# Side-chain changes in a minibinder against a Caulobacter MarR regulator

The target is a MarR-family transcriptional regulator from Caulobacter.

Target sequence: MPVAPDRRLIFLLNAGHRRVQRWLEVKMAAKGGLTAAQSGVLFYLSEHDGALIGEAADALDLAPSAMTGLIDRMTKVELVERRADPKDGRAMRLHLTDKGRAAREEAKAGLQGIKAQLTEGFSDDEIDVVARWLASLQTKFPKGDAL

Starting minibinder: PPPTAREIALDTARDYFEEARRIRRRVARRGDGDDADALRRYARRLVRYGFIYFIFYYILGPNDDPKFFFFSR

Predicted starting complex, target first:
């Protein structure tokens, strides 16, 4: 006999989360698309054009050698360029190219459609309840025991 | 006050990056083996998830409503 249903919200939440994350991963890796790390650089520089390479590495959580390799590859395909800092020629700053901006918009477009898929089959009122419940979890389960 | 959608996205990215680092450090201490390769693959997947949510930080505005994750109604 099947177990009588209870609302095992933790398991449903985790399973649903994994499915949505896989969908997002596939859309980010669309045919001919950028790696996730390359996309991270493009989106970071959209608000931080001219950032120092070290600042970008810290923001992307990359070791310096990994960042250098990533930037070398992106420079080779003309998504970014390095420029020497005019005040300190030893410092290298990263800039988006026109190709980089276009690639960013293409990556952003690859994520379209998730809203319709998340809400399909439910009324606005029902989605409002789900959203309130999900948002409440940030307060109900604070990060870290000390706080 | 409740966190914004943007703050949730960045916190999520950092959590994935941190978990990936924990796994990679464990593998480095224990050395190579069959489970070491599987753990490395898993850590790389976590990093990809981290970048997905890192990107959402830049797609979401500072005041975007988390109700619809990517887009306001």
């Amino acid at each position: 006999m099947p177990v009588a249903p209870d609302r095992r919200l933790i398991f449903l939440l985790n399973a649903g989360h994994r499915r949505v994350q896989r969908w997002l991963e596939v859309k980010m890796a669309a045919k001919g698309g950028l790696t996730a790390a390359q996309s991270g650089v493009l989106f970071y520089l959209s608000e931080h054009d001219g950032a120092l390479i070290g600042e970008a590495a810290d923001a992307l959580d990359l070791a310096p050698s990994a960042m250098t390799g990533l930037i070398d590859r992106m420079t080779k395909v003309e998504l970014v360029e390095r420029r020497a800092d005019p005040k300190d020629g030893r410092a290298m700053r990263l800039h988006l190219t026109d190709k980089g901006r276009a690639a960013r918009e293409e990556a952003k477009a690859g994520l379209q459609g998730i809203k319709a898929q998340l809400t399909e089959g439910f009324s606005d009122d029902e989605i409002d309840v789900v959203a309130r419940w999900l948002a409440s979890l940030q307060t109900k389960f604070p990060k870290g025991d000390a706080l | 006050p409740p966190p914004t959608a943007r703050e949730i996205a960045l916190d999520t990215a950092r959590d994935y990056f941190e978990e990936a680092r924990r796994i990679r450090r464990r593998v480095a201490r224990r050395g190579d083996g069959d489970d070491a390769d599987a753990l490395r693959r898993y850590a790389r997947r976590l990093v990809r998830y981290g970048f997905i949510y890192f990107i959402f930080y830049y797609i979401l505005g500072p005041n975007d409503d988390p109700k619809f994750f990517f887009f306001s109604r």

All structures here are predictions, and effects on binding are computed from their interfaces, not measured.

## The binder's aromatic side chains

The first candidate makes two changes to the binder, Tyr16→Ala and Phe70→Leu, and is predicted to impair binding. In the parent, meaning the best design so far, Tyr16 on the first helix hydrogen-bonds to target Gln21, and Phe70 in the tail rests against target Ile114. Alanine cannot make that bond, but the candidate's placement is too uncertain to show which change matters. The starting design remains the parent.

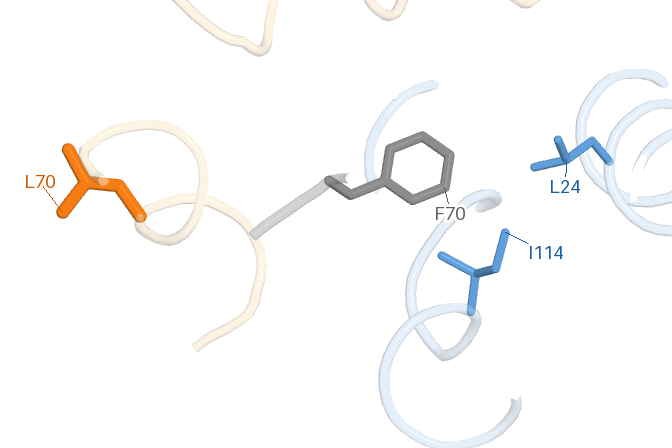
Phe70→Leu near target Leu24 and Ile114, overlaid on the parent's pose, with the old side chain gray, the new one orange and target residues blue. Each close-up shows one of several predicted models, with close polar atoms joined by dashes; a bond that most other predictions lack is treated as absent in the text.

Phe51→Ile, on the binder's second helix, is predicted to be tolerated. The ring touches target Ala36, Ala37, Leu60 and Leu62, while isoleucine reaches only the alanines. A new hydrogen bond from binder Tyr53 to target Gln21 may offset the loss. With no gain, the change is set aside.

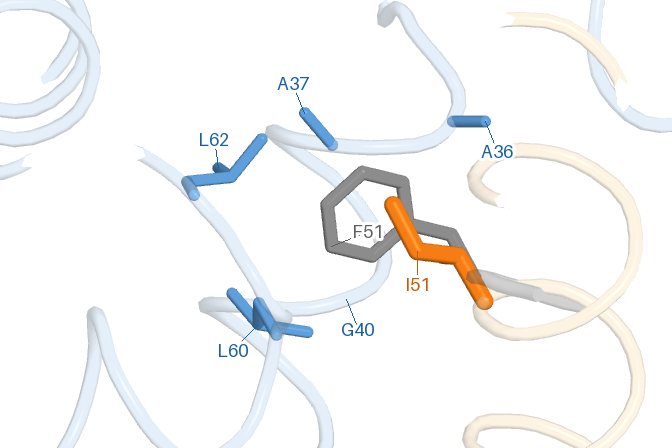
Phe51→Ile beside target Ala36, Ala37, Leu60 and Leu62.

With Tyr16→Ile and Arg73→Asn, predicted affinity falls. Isoleucine cannot supply Tyr16's hydrogen bond to target Gln21, while Arg73, at the binder's tip, has no stable partner to lose. That casts suspicion on position 16, although the complex is not modelled reliably enough to confirm it. Both changes are dropped.

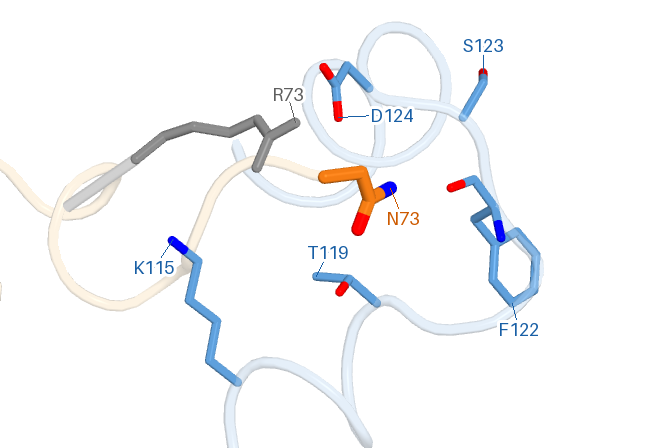
Arg73→Asn, overlaid on the parent's pose, near target Phe122, Ser123 and Asp124.

Pairing Tyr49→Phe with Ile55→Leu is expected to hurt. In the parent's second helix, Tyr49 lies against target Gln21, and Ile55 nestles among target Met28, Ser39, Gly40 and Phe43. One change removes a hydroxyl and the other moves a branch point. No dependable binding mode emerges to tell their effects apart, and the parent stays.

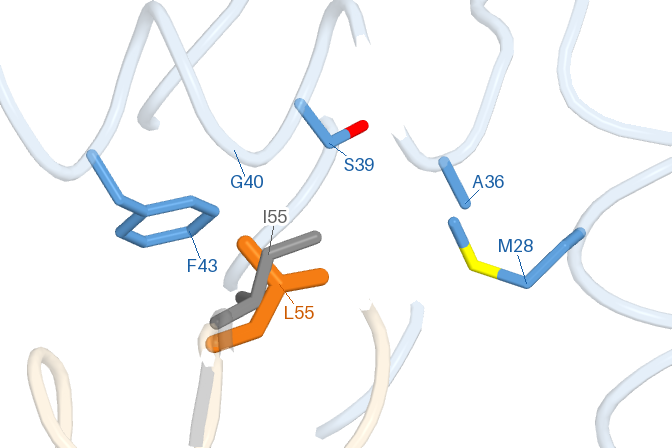
Ile55→Leu among target Met28, Ser39, Gly40 and Phe43.

Tyr58→His with Phe68→Asp leaves predicted binding about level. At position 58 of the second helix, histidine keeps tyrosine's contacts with target Phe43, Tyr44 and Glu47, loses His48, and adds a hydrogen bond to Glu47. Phe68 in the tail only grazes target Lys115, so aspartate gives up little. Neither change is kept.

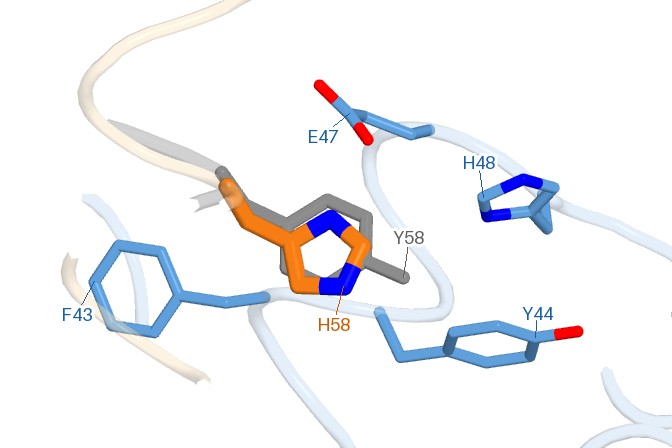
Tyr58→His beside target Phe43, Tyr44, Glu47 and His48.

## Around the target's Leu60 and Asp61

Val47→His is predicted to strengthen binding greatly. Valine, on the binder's second helix, makes no lasting contact with the target. Histidine is longer and polar, and it hydrogen-bonds to the backbone of target Leu60 and Asp61 while leaning on Asp61. Loops often leave backbone groups free to pair, and satisfying them probably explains the gain. This candidate becomes the parent.

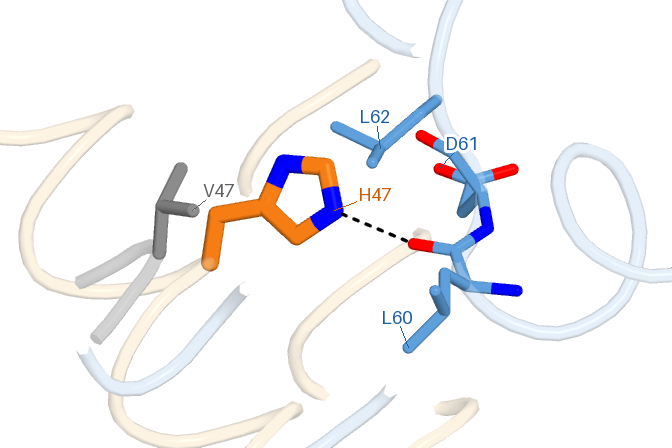
Val47→His beside target Leu60, Asp61 and Leu62.

The next candidate combines Phe51→Ile with Asp64→Gly and is predicted to improve binding. Ile51 touches target Ala36 and Leu60, giving up Ala37 and Leu62, and binder His47 shifts its packing from target Asp61 to Leu62. Loop position 64 engages the target in neither form. Since Phe51→Ile was neutral earlier, the benefit could come from its fit beside His47, or from a more flexible, less acidic loop. Both changes are carried forward.

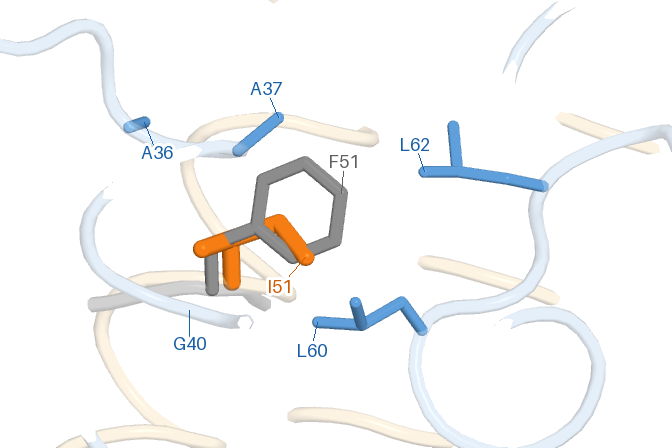
Phe51→Ile with target Ala36, Ala37, Leu60 and Leu62.

## The start of the binder's first helix

Ile8→Lys together with Asp15→Ser has little predicted effect. Binder Ile8 loses its contact with target Gln138, and Asp15 its salt bridge to target Lys143, with neither replacement finding a partner. Exposed contacts compete with water, which may be why these seem expendable. The parent is retained.

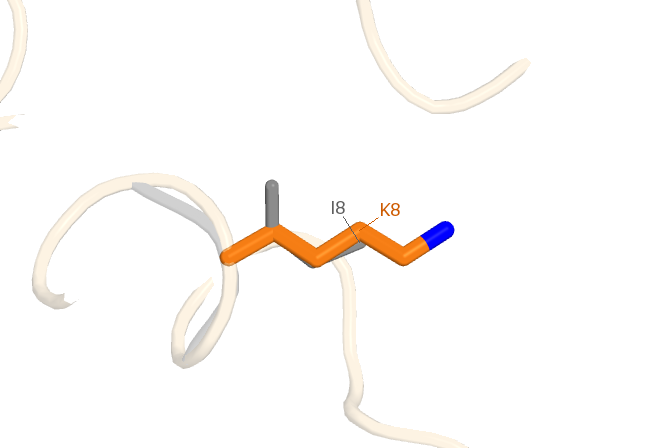
Ile8→Lys, with the parent laid onto the candidate's pose and no target residue near enough to draw.

Ile8→Val alone is predicted to be tolerated. The shorter side chain no longer reaches target Gln138, while binder Phe56 picks up target Leu111. Position 8 again appears to contribute little, and the change is not adopted.

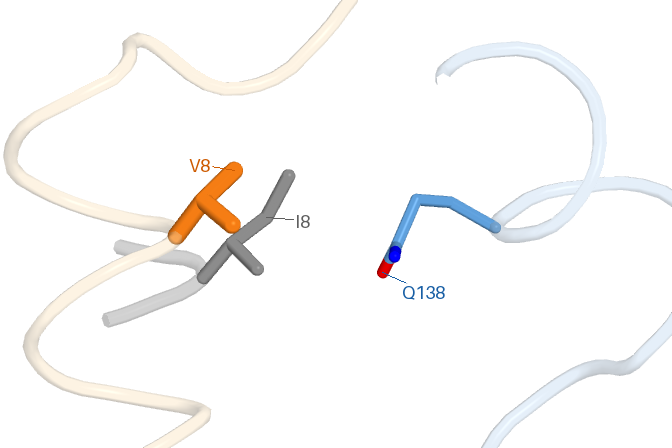
Ile8→Val near target Gln138.

## The hydrophobic face of the second helix

The combination of Tyr58→Leu and Phe71→Asp is predicted to be advantageous. Leucine keeps the contacts with target Phe43, Tyr44 and Glu47 but gives up tyrosine's packing and hydrogen bond with His48. In the tail, Phe71 has no regular partner in this parent, whereas aspartate brushes the oppositely charged target Lys115.

Elsewhere, binder Tyr53 hydrogen-bonds to target Gln21 and binder Phe68 meets target Leu111, while several contacts near the binder's N-terminus disappear. Either change could drive the gain, and both enter the new parent.

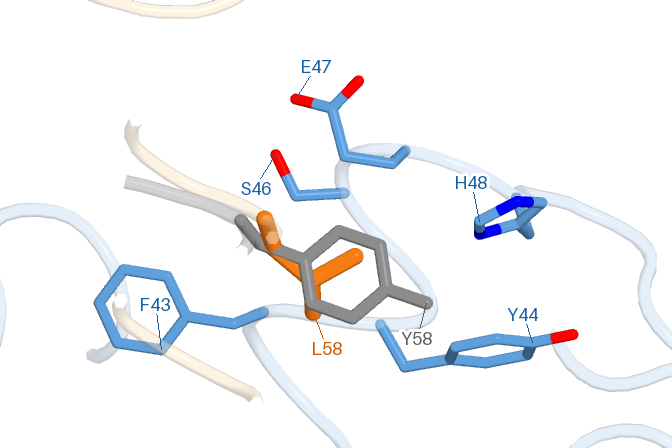
Tyr58→Leu against target Phe43, Tyr44, Glu47 and His48.

Predicted affinity holds steady with Ile51→Leu and Gly64→Asn. Leucine adds target Ala37 to the existing contacts with Ala36 and Leu60, and asparagine hydrogen-bonds to target Glu47 and Lys108. Extra contacts need not pay, perhaps because ordering a loop and displacing water both carry a cost. The parent is unchanged.

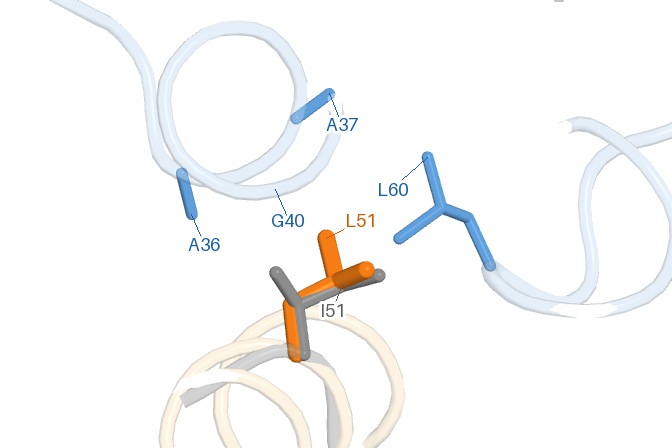
Ile51→Leu beside target Ala36, Ala37 and Leu60.

Ile59→Leu is expected neither to help nor to hurt. At the end of the second helix, the side chain trades target Phe43 for Lys108, and binder Asp71 forms a salt bridge with target Lys115. This edge seems to have room for either shape, and Ile59 stays.

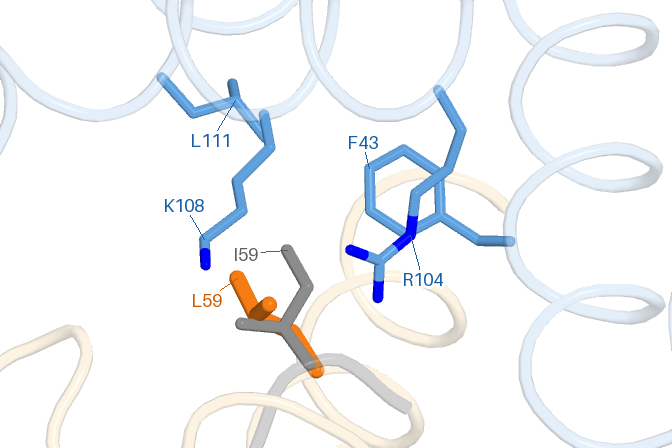
Ile59→Leu near target Phe43, Lys108 and Leu111.

## Charged residues and their neighbours

Arg24→Asn with Phe69→Lys is predicted to weaken binding. In the parent, Arg24 on the first helix forms a salt bridge with target Asp61, and Phe69 in the tail covers target Ile114. Both contacts vanish: asparagine is short and neutral, and lysine is a poor match for a hydrophobic surface. Either loss could be responsible, and the pair is discarded.

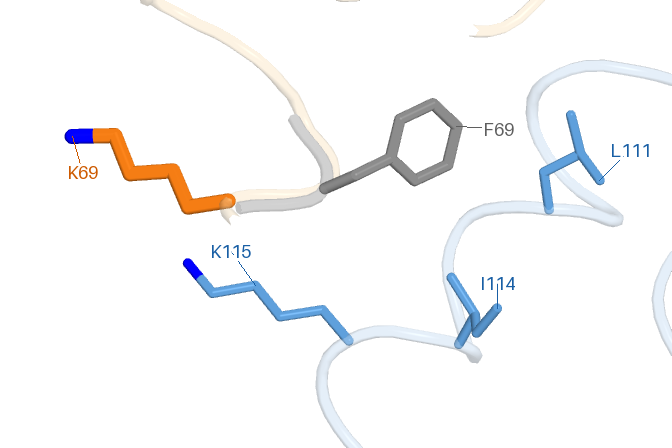
Phe69→Lys near target Leu111, Ile114 and Lys115.

Arg45→Leu plus Ile51→Leu makes no clear difference to predicted binding. Binder Arg45 sits near the like-charged target Arg18, whereas leucine there is out of contact. Leu51 again adds target Ala37, while binder Ile52 loses target Leu24. Removing the apparent repulsion brings no net benefit in this pairing, so the parent stands.

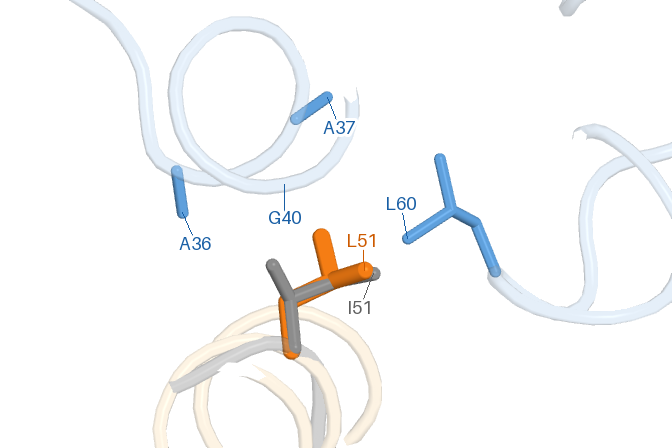
Ile51→Leu among target Ala36, Ala37, Gly40 and Leu60.

Arg48→Trp and Tyr53→Asp, both on the second helix, are together predicted to be damaging. Tryptophan touches target Glu25 and Ala36 but cannot keep arginine's salt bridge to Glu25, although binder Arg45 forms one instead. Aspartate loses both the packing and the hydrogen bond that Tyr53 makes with target Gln21. The cost may come from either site, and neither change is kept.

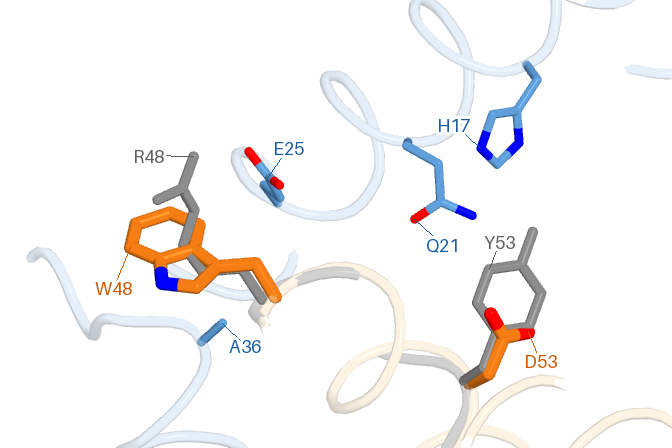
Arg48→Trp and Tyr53→Asp with target His17, Gln21, Glu25 and Ala36.

When His47→Glu is combined with Arg48→Lys, predicted affinity falls sharply. Lysine preserves the salt bridge to target Glu25 and the contact with Ala36. Glutamate loses all of histidine's contacts with target Leu60, Asp61 and Leu62, and the bridge from binder Arg24 to Asp61 also goes. Position 47 is the likelier cause, since a carboxylate cannot donate hydrogen bonds and would be repelled by Asp61. The parent is retained.

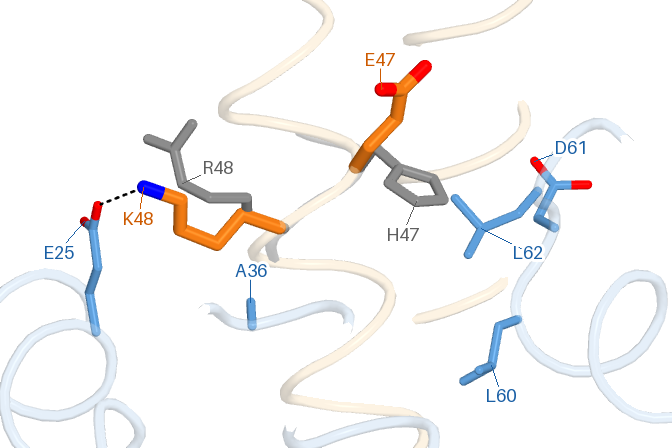
His47→Glu and Arg48→Lys with target Glu25, Ala36, Leu60, Asp61 and Leu62.

## Packing near the target's Gly40 and Leu60

Ile55→Leu, this time alone, is predicted to impair binding severely. Leucine touches the same target residues, Met28, Ser39, Gly40 and Phe43, so the contacts do not explain the drop. Shape is a plausible reason: isoleucine branches closer to the backbone and may fit more snugly over the tiny Gly40. The same change could account for the earlier decline alongside Tyr49→Phe. Ile55 stays.

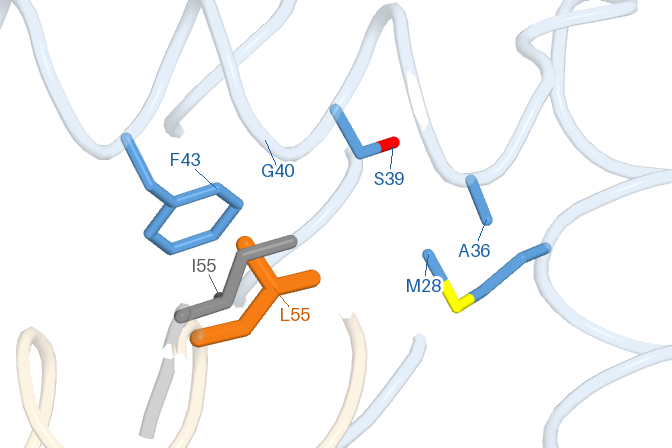
Ile55→Leu against target Met28, Ala36, Ser39, Gly40 and Phe43.

Phe17→Val with Arg73→His is expected to hurt considerably. Phe17, on the first helix, spans target Leu60 and Asp61, while the smaller valine reaches only Asp61. At the tail's tip, histidine loses the contact that Arg73 makes with target Asp124 in this parent. Uncovering the hydrophobic Leu60 may be the greater cost, but the changes are not tested separately. Both are left out.

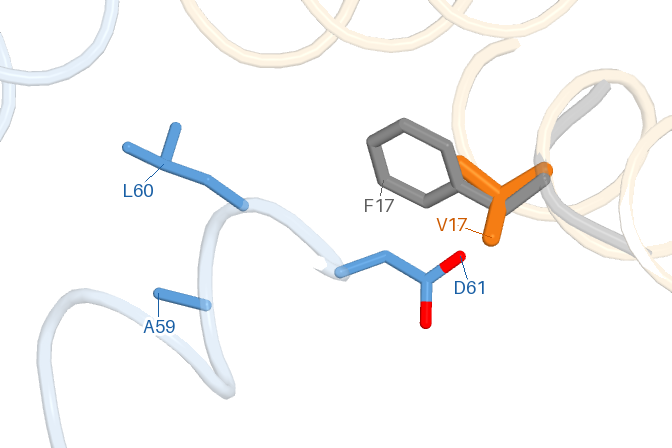
Phe17→Val beside target Ala59, Leu60 and Asp61.

## What the target wants from a binder

The best design carries Val47→His, Phe51→Ile, Tyr58→Leu, Asp64→Gly and Phe71→Asp. It has a confidently modelled interface and is predicted to bind far better than the starting design.

Its sequence: PPPTAREIALDTARDYFEEARRIRRRVARRGDGDDADALRRYARRLHRYGIIYFIFYLILGPNGDPKFFFDSR

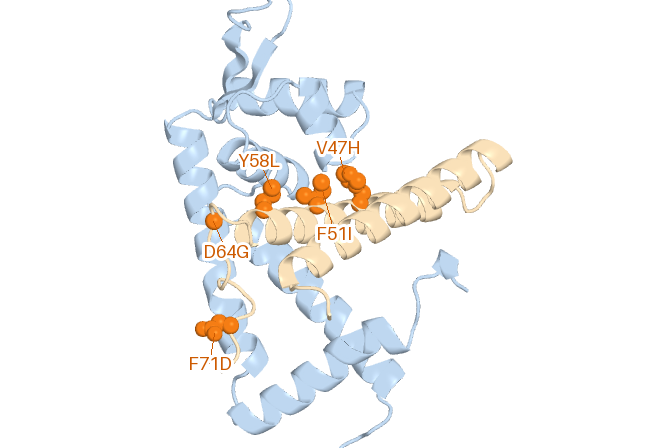
The final complex, with the target pale blue, the binder pale orange and side chains that differ from the start as orange spheres.

The predictions favor a hydrophobic face on the binder's second helix, formed by Ile51, Ile52, Phe54, Ile55, Phe56, Leu58 and Ile59, against target residues including Leu24, Met28, Ala36, Gly40, Phe43, Tyr44 and Leu60. Position 55 is demanding, with isoleucine strongly preferred over leucine. Positions 51 and 59 accept either, and position 58 does not need tyrosine.

The clearest predicted gain comes from histidine at binder position 47, hydrogen-bonding to the backbone of target Leu60 and Asp61. Binder Phe17, Arg21 and Arg24 surround the same site, supplying a ring for Leu60 and positive charge for Asp61. Evidence from paired changes also supports keeping tyrosines at binder positions 16 and 53 near target His17 and Gln21, a positive side chain at 48 for target Glu25, and a hydrophobic one at 69 for target Ile114.

The predictions argue against leucine at binder position 55 and, less directly, against an acid at 47 or a small side chain at 17. Peripheral positions such as 8, 15 and 45 appear forgiving, but the changes tried there bring no predicted gain.